Engineer: The target is a SnoaL-like domain-containing protein from Pseudonocardiaceae, possibly just one domain of it: MTATPETWIGRYYELCGAKDIDRAMEFWAPEGVLRFANFDPLVGRELIHSTLSELVNSWVKETHTLLNLWELTGGLVAFEMDVAFDRHDGQHVSVPGAAVCRVDGERFLEQRIYVDMAPVFAATAGV

The starting nanobody, numbered sequentially along its chain, is: QVQLQESGGGLVQAGGSLRLSCAASGNPFNTGLSGWYRQAPGKEREFVAAILLGFMPYYADSVKGRFTISRDNAKNTVYLQMNSLKPEDTAVYYCASNLPLYWGQGTQVTVSS

In silico complex, binder last:
Amino acid sequence: MTATPETWIGRYYELCGAKDIDRAMEFWAPEGVLRFANFDPLVGRELIHSTLSELVNSWVKETHTLLNLWELTGGLVAFEMDVAFDRHDGQHVSVPGAAVCRVDGERFLEQRIYVDMAPVFAATAGV
Amino acid sequence: QVQLQESGGGLVQAGGSLRLSCAASGNPFNTGLSGWYRQAPGKEREFVAAILLGFMPYYADSVKGRFTISRDNAKNTVYLQMNSLKPEDTAVYYCASNLPLYWGQGTQVTVSS
């Protein structure tokens, strides 16, 4: 194993958490596909770039913690993570997630993220 | 400073439809997720639907297939089309932006059997 997806995948999520989406896009193939939760898929690095650049402003901070990572044959990688959100209303919400990715070198061809966003969207007291 | 104003609520028979509108002023919807929440008397406010960039909708399970969220970026307006309404959909509906930092004042939806 000359490169481990764990190392560059961890760096990718560090950049996303830092809201440095410009640099995070270096880890995407030009025709990459991001399937996030129950949202419609984002096809192509340009759409992923613009969408994530807007999305990260929906909360104060995201923190991704990779837990387990499995390298499979055929350029497949699977991992588990915890995703913590610091919301603009001051609430902190953490949800578990999993991903199955197709990779080529240190680039995503496809990233499918399974996560239940309902707790993140839950309303609380105050308006 | 963002201000949100809902409209389109009212009384409707079960099985009927309503369309809610949320007009934004100040800082428009283009900075993140916006959506709809609802609160029935004596209950906590609950998530209904969200939309990102006018094309990425996400729905609560209880409304999926019946409600459609959409956004008109030119009008800074978010819509909630509510079909096949049920008495349990009765609530004050609130528009929210920046998930959810800014809230509208709410519009009453009442579904009678």

Analyst: Every structure and outcome here is computed, and none is a laboratory measurement.

Engineer: Could p.Leu99Lys, p.Pro100Tyr and p.Leu101Arg, together in CDR3, boost binding?

Analyst: No, they are predicted to reduce it sharply. In the starting design, our first parent, Leu99 rests against the target's Trp59 and Phe121, Pro100 grazes its Arg87 and Asp89, and Leu101 lies against its His88. The variant has no reliable bound arrangement. A charged lysine may sit badly among aromatic rings, but the changes can't be judged separately.

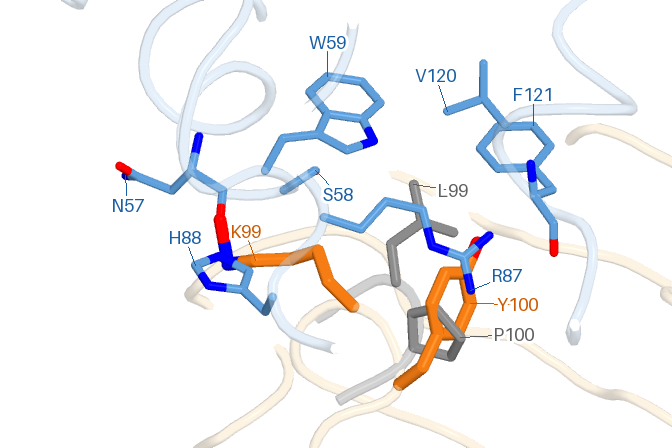
Close-up of p.Leu99Lys and p.Pro100Tyr near the target's Trp59, Arg87 and Phe121, with old side chains gray, new ones orange and target residues blue. Dashes in these pictures mark polar contacts in a single prediction; the text goes by what most predictions agree on, which may be fewer bonds.

Engineer: Where does p.Thr31Asn land relative to the parent?

Analyst: On par, by prediction, so the parent stays. In CDR1, Thr31 only brushes the target's Glu54 and Asn57, and asparagine does likewise, adding a faint touch on Ser58. The binder's framework Arg71 gains a salt bridge to Glu54, with no evident benefit.

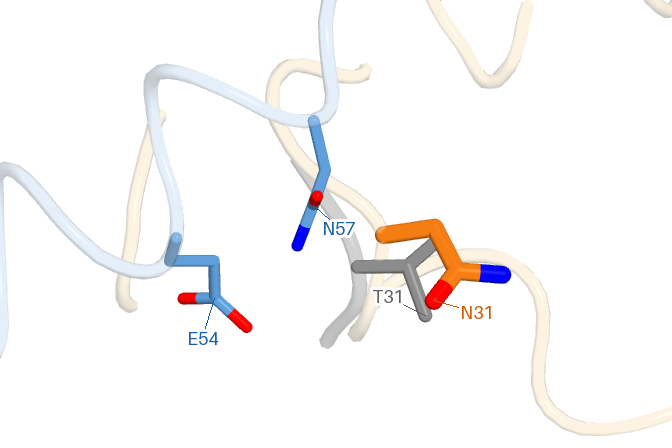
The p.Thr31Asn change beside the target's Glu54 and Asn57.

Engineer: Compared with the parent, does p.Leu101Phe improve binding?

Analyst: No, predicted binding is similar. The ring keeps leucine's contact with the target's His88 and reaches Asp89. The Arg71 salt bridge appears again, while the binder's Tyr58 loses its hold on the target's Met117. Extra hydrophobic bulk seems to offer little beside this polar loop.

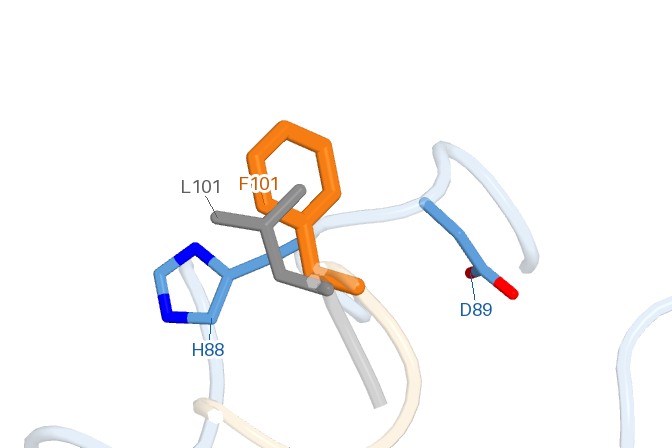
The p.Leu101Phe change with the target's His88 and Asp89.

Engineer: Is p.Asn30Asp an upgrade or a downgrade?

Analyst: Neither; it is modelled as a sideways move. This CDR1 position hardly meets the target's Glu54 with either residue, which may be why a negative charge near that glutamate is tolerated.

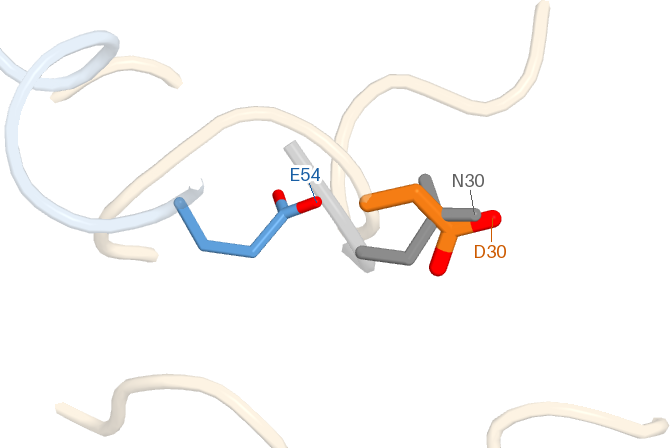
The p.Asn30Asp change near the target's Glu54.

Engineer: Tell me whether p.Asn30Ser affects binding.

Analyst: It doesn't appear to in the prediction. Serine skims the target's Glu54 just as asparagine does. The binder's Tyr37 stops leaning on the target's Phe121, and Tyr58 loses its hydrogen bond to the Met117 backbone, at no apparent cost. The parent keeps Asn30.

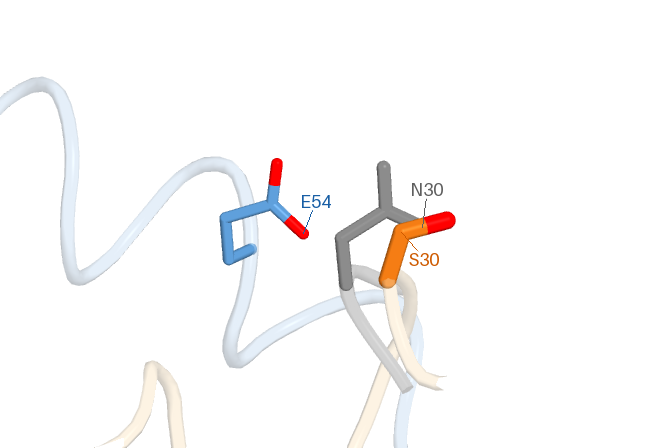
The p.Asn30Ser change near the target's Glu54.

Engineer: Could p.Leu101Met strengthen binding?

Analyst: No, it is expected to stay level. Methionine, another flexible nonpolar residue, takes leucine's place against the target's His88. The binder's Tyr58 again loses its hydrogen bond to the target's Met117, suggesting that bond matters little.

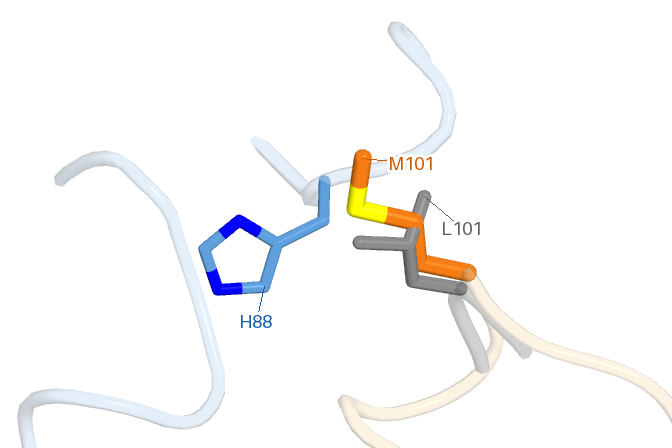
The p.Leu101Met change against the target's His88.

Engineer: Where does p.Asn98Tyr land against the parent?

Analyst: Far below it in predicted binding, so it is dropped. Asn98, in CDR3, makes only glancing contact with the target's Ser58 and His88, yet tyrosine leaves no dependable docked structure. Perhaps the large ring lacks room or distorts the loop. A light contact doesn't guarantee free space.

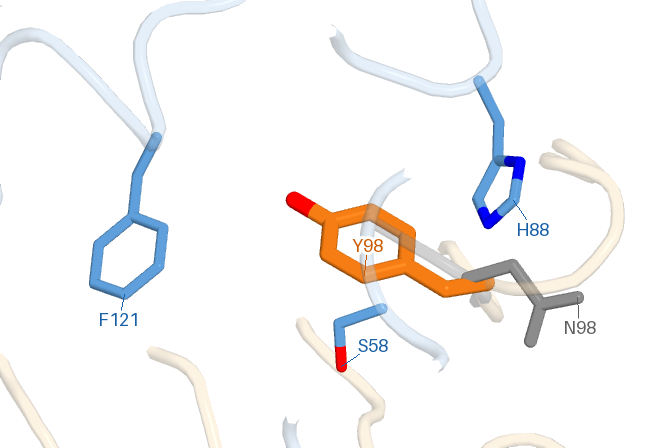
The p.Asn98Tyr variant laid onto the parent's pose, with the target's Ser58, His88 and Phe121.

Engineer: Does p.Tyr58Trp improve on the parent?

Analyst: Yes, predicted binding improves, and this becomes the parent. In CDR2, Tyr58 touches the target's Asn38, Phe39, Met117 and Phe121 and hydrogen-bonds to the Met117 backbone. Tryptophan gives up Asn38 and Met117, keeps both phenylalanines and reaches Phe36. The binder's Asn98 also settles against the target's His88. The broader ring plausibly fits this aromatic patch well enough to outweigh a lost hydrogen bond.

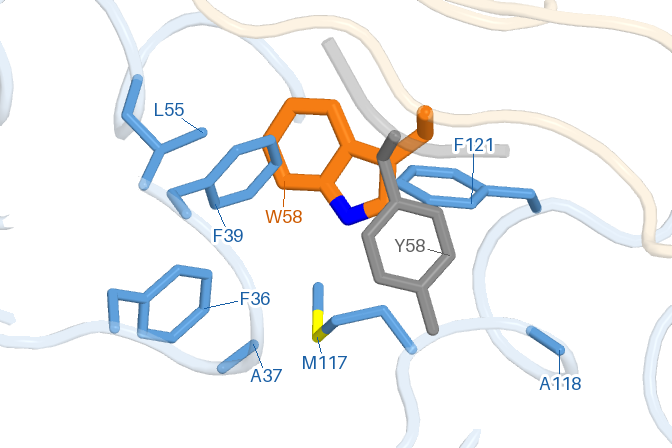
The p.Tyr58Trp change among the target's Phe36, Phe39, Met117 and Phe121.

Engineer: Is p.Pro57Ala an upgrade or a downgrade?

Analyst: Neither, according to the prediction, so it isn't kept this round. Proline and alanine both just graze the target's Phe39, and CDR2 seems not to need proline's rigidity. The binder's Phe55 gains contact with the target's Leu42, while Asn98 leaves His88.

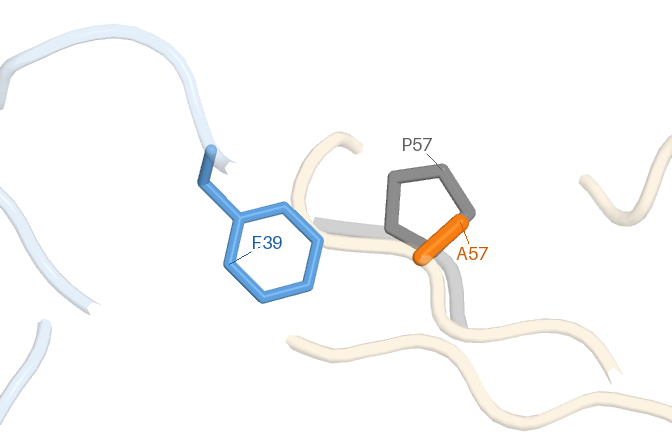
The p.Pro57Ala change beside the target's Phe39.

Engineer: Tell me whether p.Leu52Ile, p.Leu53Arg and p.Leu101Ile together affect binding.

Analyst: They seem to: predicted binding weakens, and the parent stands. Ile52 retains leucine's contacts with the target's Glu54 and Leu55. Arg53 trades the target's Thr51 for Ser50 and forms a salt bridge with Glu54. Ile101 adds the target's Asp89 to His88, but the binder's Trp58 loses Phe36. These contacts don't clearly explain the decline, though an exposed salt bridge often gains little because both charges must shed water.

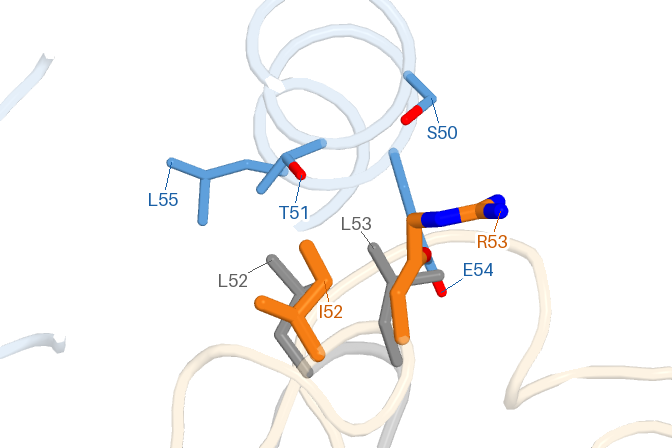
The p.Leu53Arg and p.Leu52Ile changes along the target's Ser50, Thr51, Glu54 and Leu55.

Engineer: Could p.Leu52Trp, p.Phe55Leu and p.Pro100Lys boost binding?

Analyst: No, they are expected to reduce it greatly. In the parent, Leu52 sits against the target's Glu54 and Leu55, Phe55 skims its Leu42, Leu47 and Thr51, and Pro100 rests on its Arg87 and Asp89. The variant finds no convincing placement. Tryptophan might crowd the target's helix, or losing proline might loosen CDR3, but this round can't say which change is responsible.

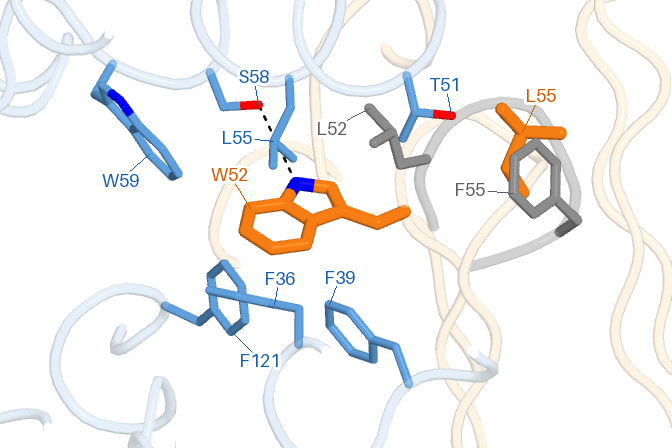
The p.Leu52Trp and p.Phe55Leu changes with the target's Phe39, Thr51 and Leu55.

Engineer: Where does p.Leu53Asn land relative to the parent?

Analyst: Level with it in the prediction, so leucine stays. Leu53 lies against the target's Thr51 and Glu54. Asparagine instead hydrogen-bonds to Thr51 and, through its backbone, to Glu54, and the binder's Arg71 bridges to Glu54 too. Polar bonds seem a fair exchange for nonpolar contact here.

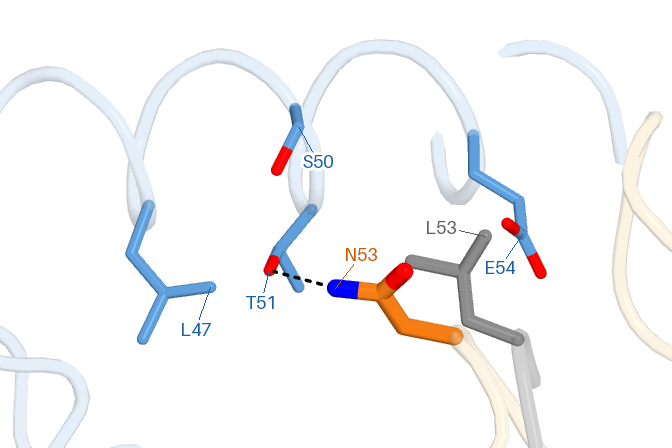
The p.Leu53Asn change near the target's Thr51 and Glu54.

Engineer: Compared with the parent, do p.Thr31Ile, p.Leu33Ile and p.Pro57Ala improve binding?

Analyst: Yes, predicted binding improves, and all three carry forward. Ile31 makes a backbone hydrogen bond to the target's Glu54, which threonine only brushed. Ile33 keeps leucine's contacts with the target's Leu55, Ser58, Trp59 and Phe121, including the backbone bond to Ser58. Ala57 still just grazes Phe39.

Elsewhere, the binder's Asn30 backbone bonds to the target's Asn57, Ala50 meets Phe121 and Phe55 meets Leu42, while Trp58 loses Phe36 and Pro100 loses Arg87. Since p.Pro57Ala alone is neutral, CDR1 may be seating better on the helix, but neither isoleucine can claim individual credit.

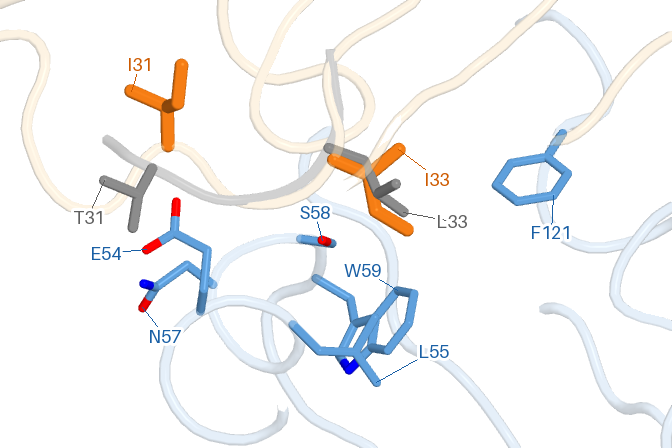
The p.Leu33Ile and p.Thr31Ile changes with the target's Glu54, Ser58, Trp59 and Phe121.

Engineer: Is the combination of p.Gly32Pro, p.Ala50Tyr and p.Leu99Ser an upgrade or a downgrade?

Analyst: A steep predicted downgrade, with no trustworthy complex, so it is set aside. In the parent, the Gly32 backbone bonds to the target's Glu54, Ala50 touches its Phe121, and Leu99 covers its Ser58, Trp59 and Phe121. Proline restricts the backbone and lacks an amide hydrogen, tyrosine needs far more room than alanine, and serine removes nonpolar surface. Any of these could contribute.

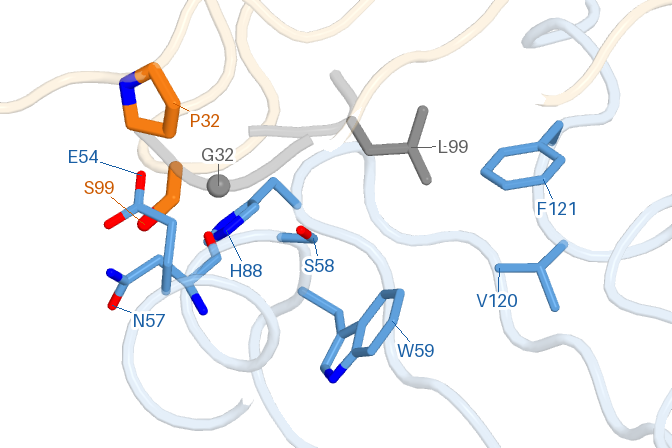
The variant with p.Leu99Ser and p.Gly32Pro laid onto the parent's pose, with the target's Glu54, Trp59 and Phe121.

Engineer: Tell me whether p.Asn98His affects binding.

Analyst: It seems to: modelled binding weakens, and asparagine stays. In this parent, Asn98 hydrogen-bonds to the backbone of the target's Asn57. Histidine gives that up and leans on His88. The binder's Asn30 also loses its bond to Asn57, and Ile33 loses the target's Trp59. Taken with the tyrosine result, this suggests rings fit poorly here.

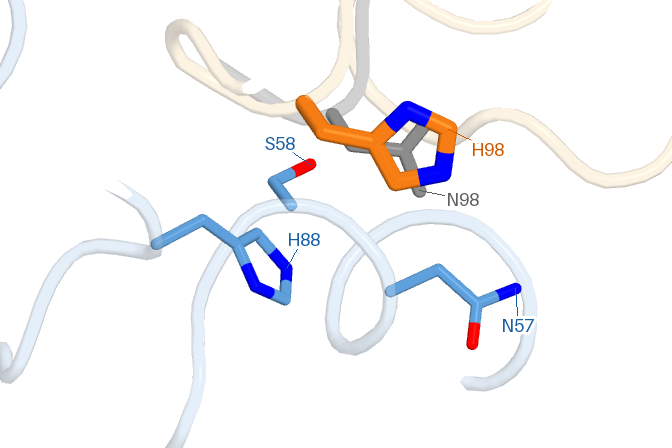
The p.Asn98His change with the target's Asn57, Ser58 and His88.

Engineer: Could p.Ile33Thr, p.Phe55Leu and p.Met56His boost binding?

Analyst: No, a large drop is predicted, so the parent remains. Thr33 adds a side-chain hydrogen bond to the target's Ser58 and keeps Phe121, but lets go of Leu55 and Trp59. The binder's new Leu55 leaves the target's Leu42 and only skims Leu47. His56 keeps the target's Phe39 and Leu42 but loses methionine's contacts with Phe36 and Thr51.

The binder's Ile31 and Gly32 also lose their backbone bonds to Glu54, and Ala50 leaves Phe121, although the Arg71 salt bridge returns. The likeliest reading is that the changes jointly strip away too much hydrophobic contact.

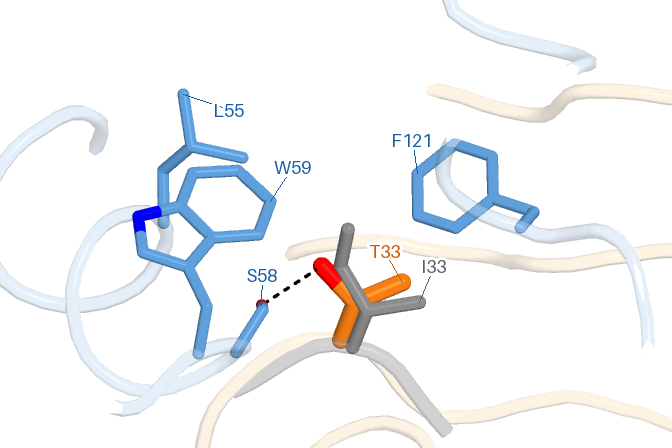
The p.Ile33Thr change with the target's Leu55, Ser58, Trp59 and Phe121.

Engineer: Where does p.Leu101Glu land relative to the parent?

Analyst: Above it in predicted binding, so it is kept. Glutamate lies against the target's His88, as leucine does. The binder's Leu99 gains a backbone hydrogen bond to the target's Arg87, Asn98 meets Ser58, and Arg71 bridges to Glu54, while binder residues 30 to 32 lose their backbone bonds to Asn57 and Glu54. An acid may suit the loop bearing Arg87 and His88 better than leucine, phenylalanine or methionine do. However, Glu101 itself shows no salt bridge, so the contacts explain this only partly.

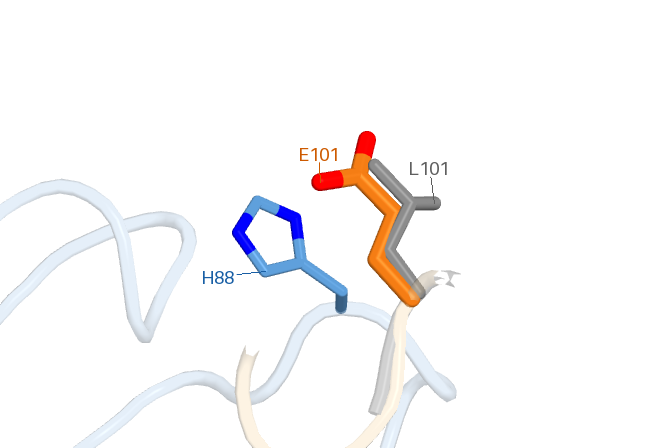
The p.Leu101Glu change against the target's His88.

Engineer: Which design is best overall?

Analyst: That one, carrying p.Thr31Ile, p.Leu33Ile, p.Pro57Ala, p.Tyr58Trp and p.Leu101Glu. It is predicted to bind far better than the starting design, with a confidently modelled interface. Its sequence is: QVQLQESGGGLVQAGGSLRLSCAASGNPFNIGISGWYRQAPGKEREFVAAILLGFMAWYADSVKGRFTISRDNAKNTVYLQMNSLKPEDTAVYYCASNLPEYWGQGTQVTVSS

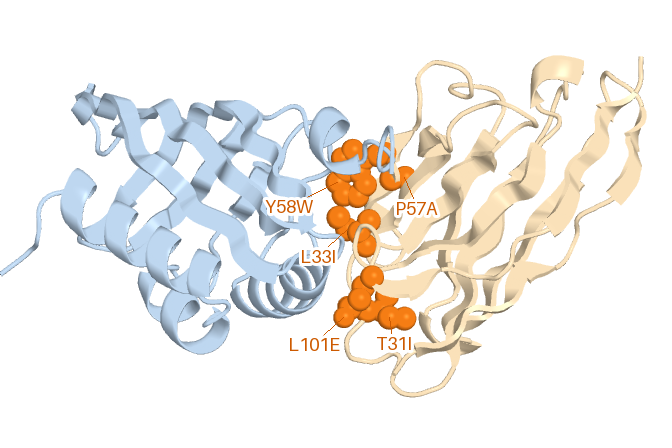
The whole final complex, with the target pale blue, the binder pale orange and side chains that differ from the start as orange spheres.

Engineer: What does this target want from a binder?

Analyst: The predictions favor hydrophobic cover around the target's Phe121, supplied by the binder's Ile33, Phe47, Ala50, Trp58 and Leu99, with Tyr37 bonding to the Phe121 backbone. Tryptophan is preferred over tyrosine at binder position 58. Nonpolar Phe55 and Met56 extend the cover to the target's Phe36, Phe39 and Leu42, while Leu52 and Leu53 line its helix from Thr51 to Leu55. In CDR3, the predictions favor a compact asparagine at 98, bonding to the target's Asn57 backbone, and glutamate at 101 beside His88. Binder positions 30, 53 and 57 tolerate the small residues tried singly.

The predictions argue against rings at binder position 98. They also caution against polar residues at 33, 56 and 99, bulk at 50 and 52, and proline at 32, though those changes appear only in combinations. A salt bridge to the target's Glu54 is a poor guide on its own, since it turns up whether predicted binding rises, holds or falls.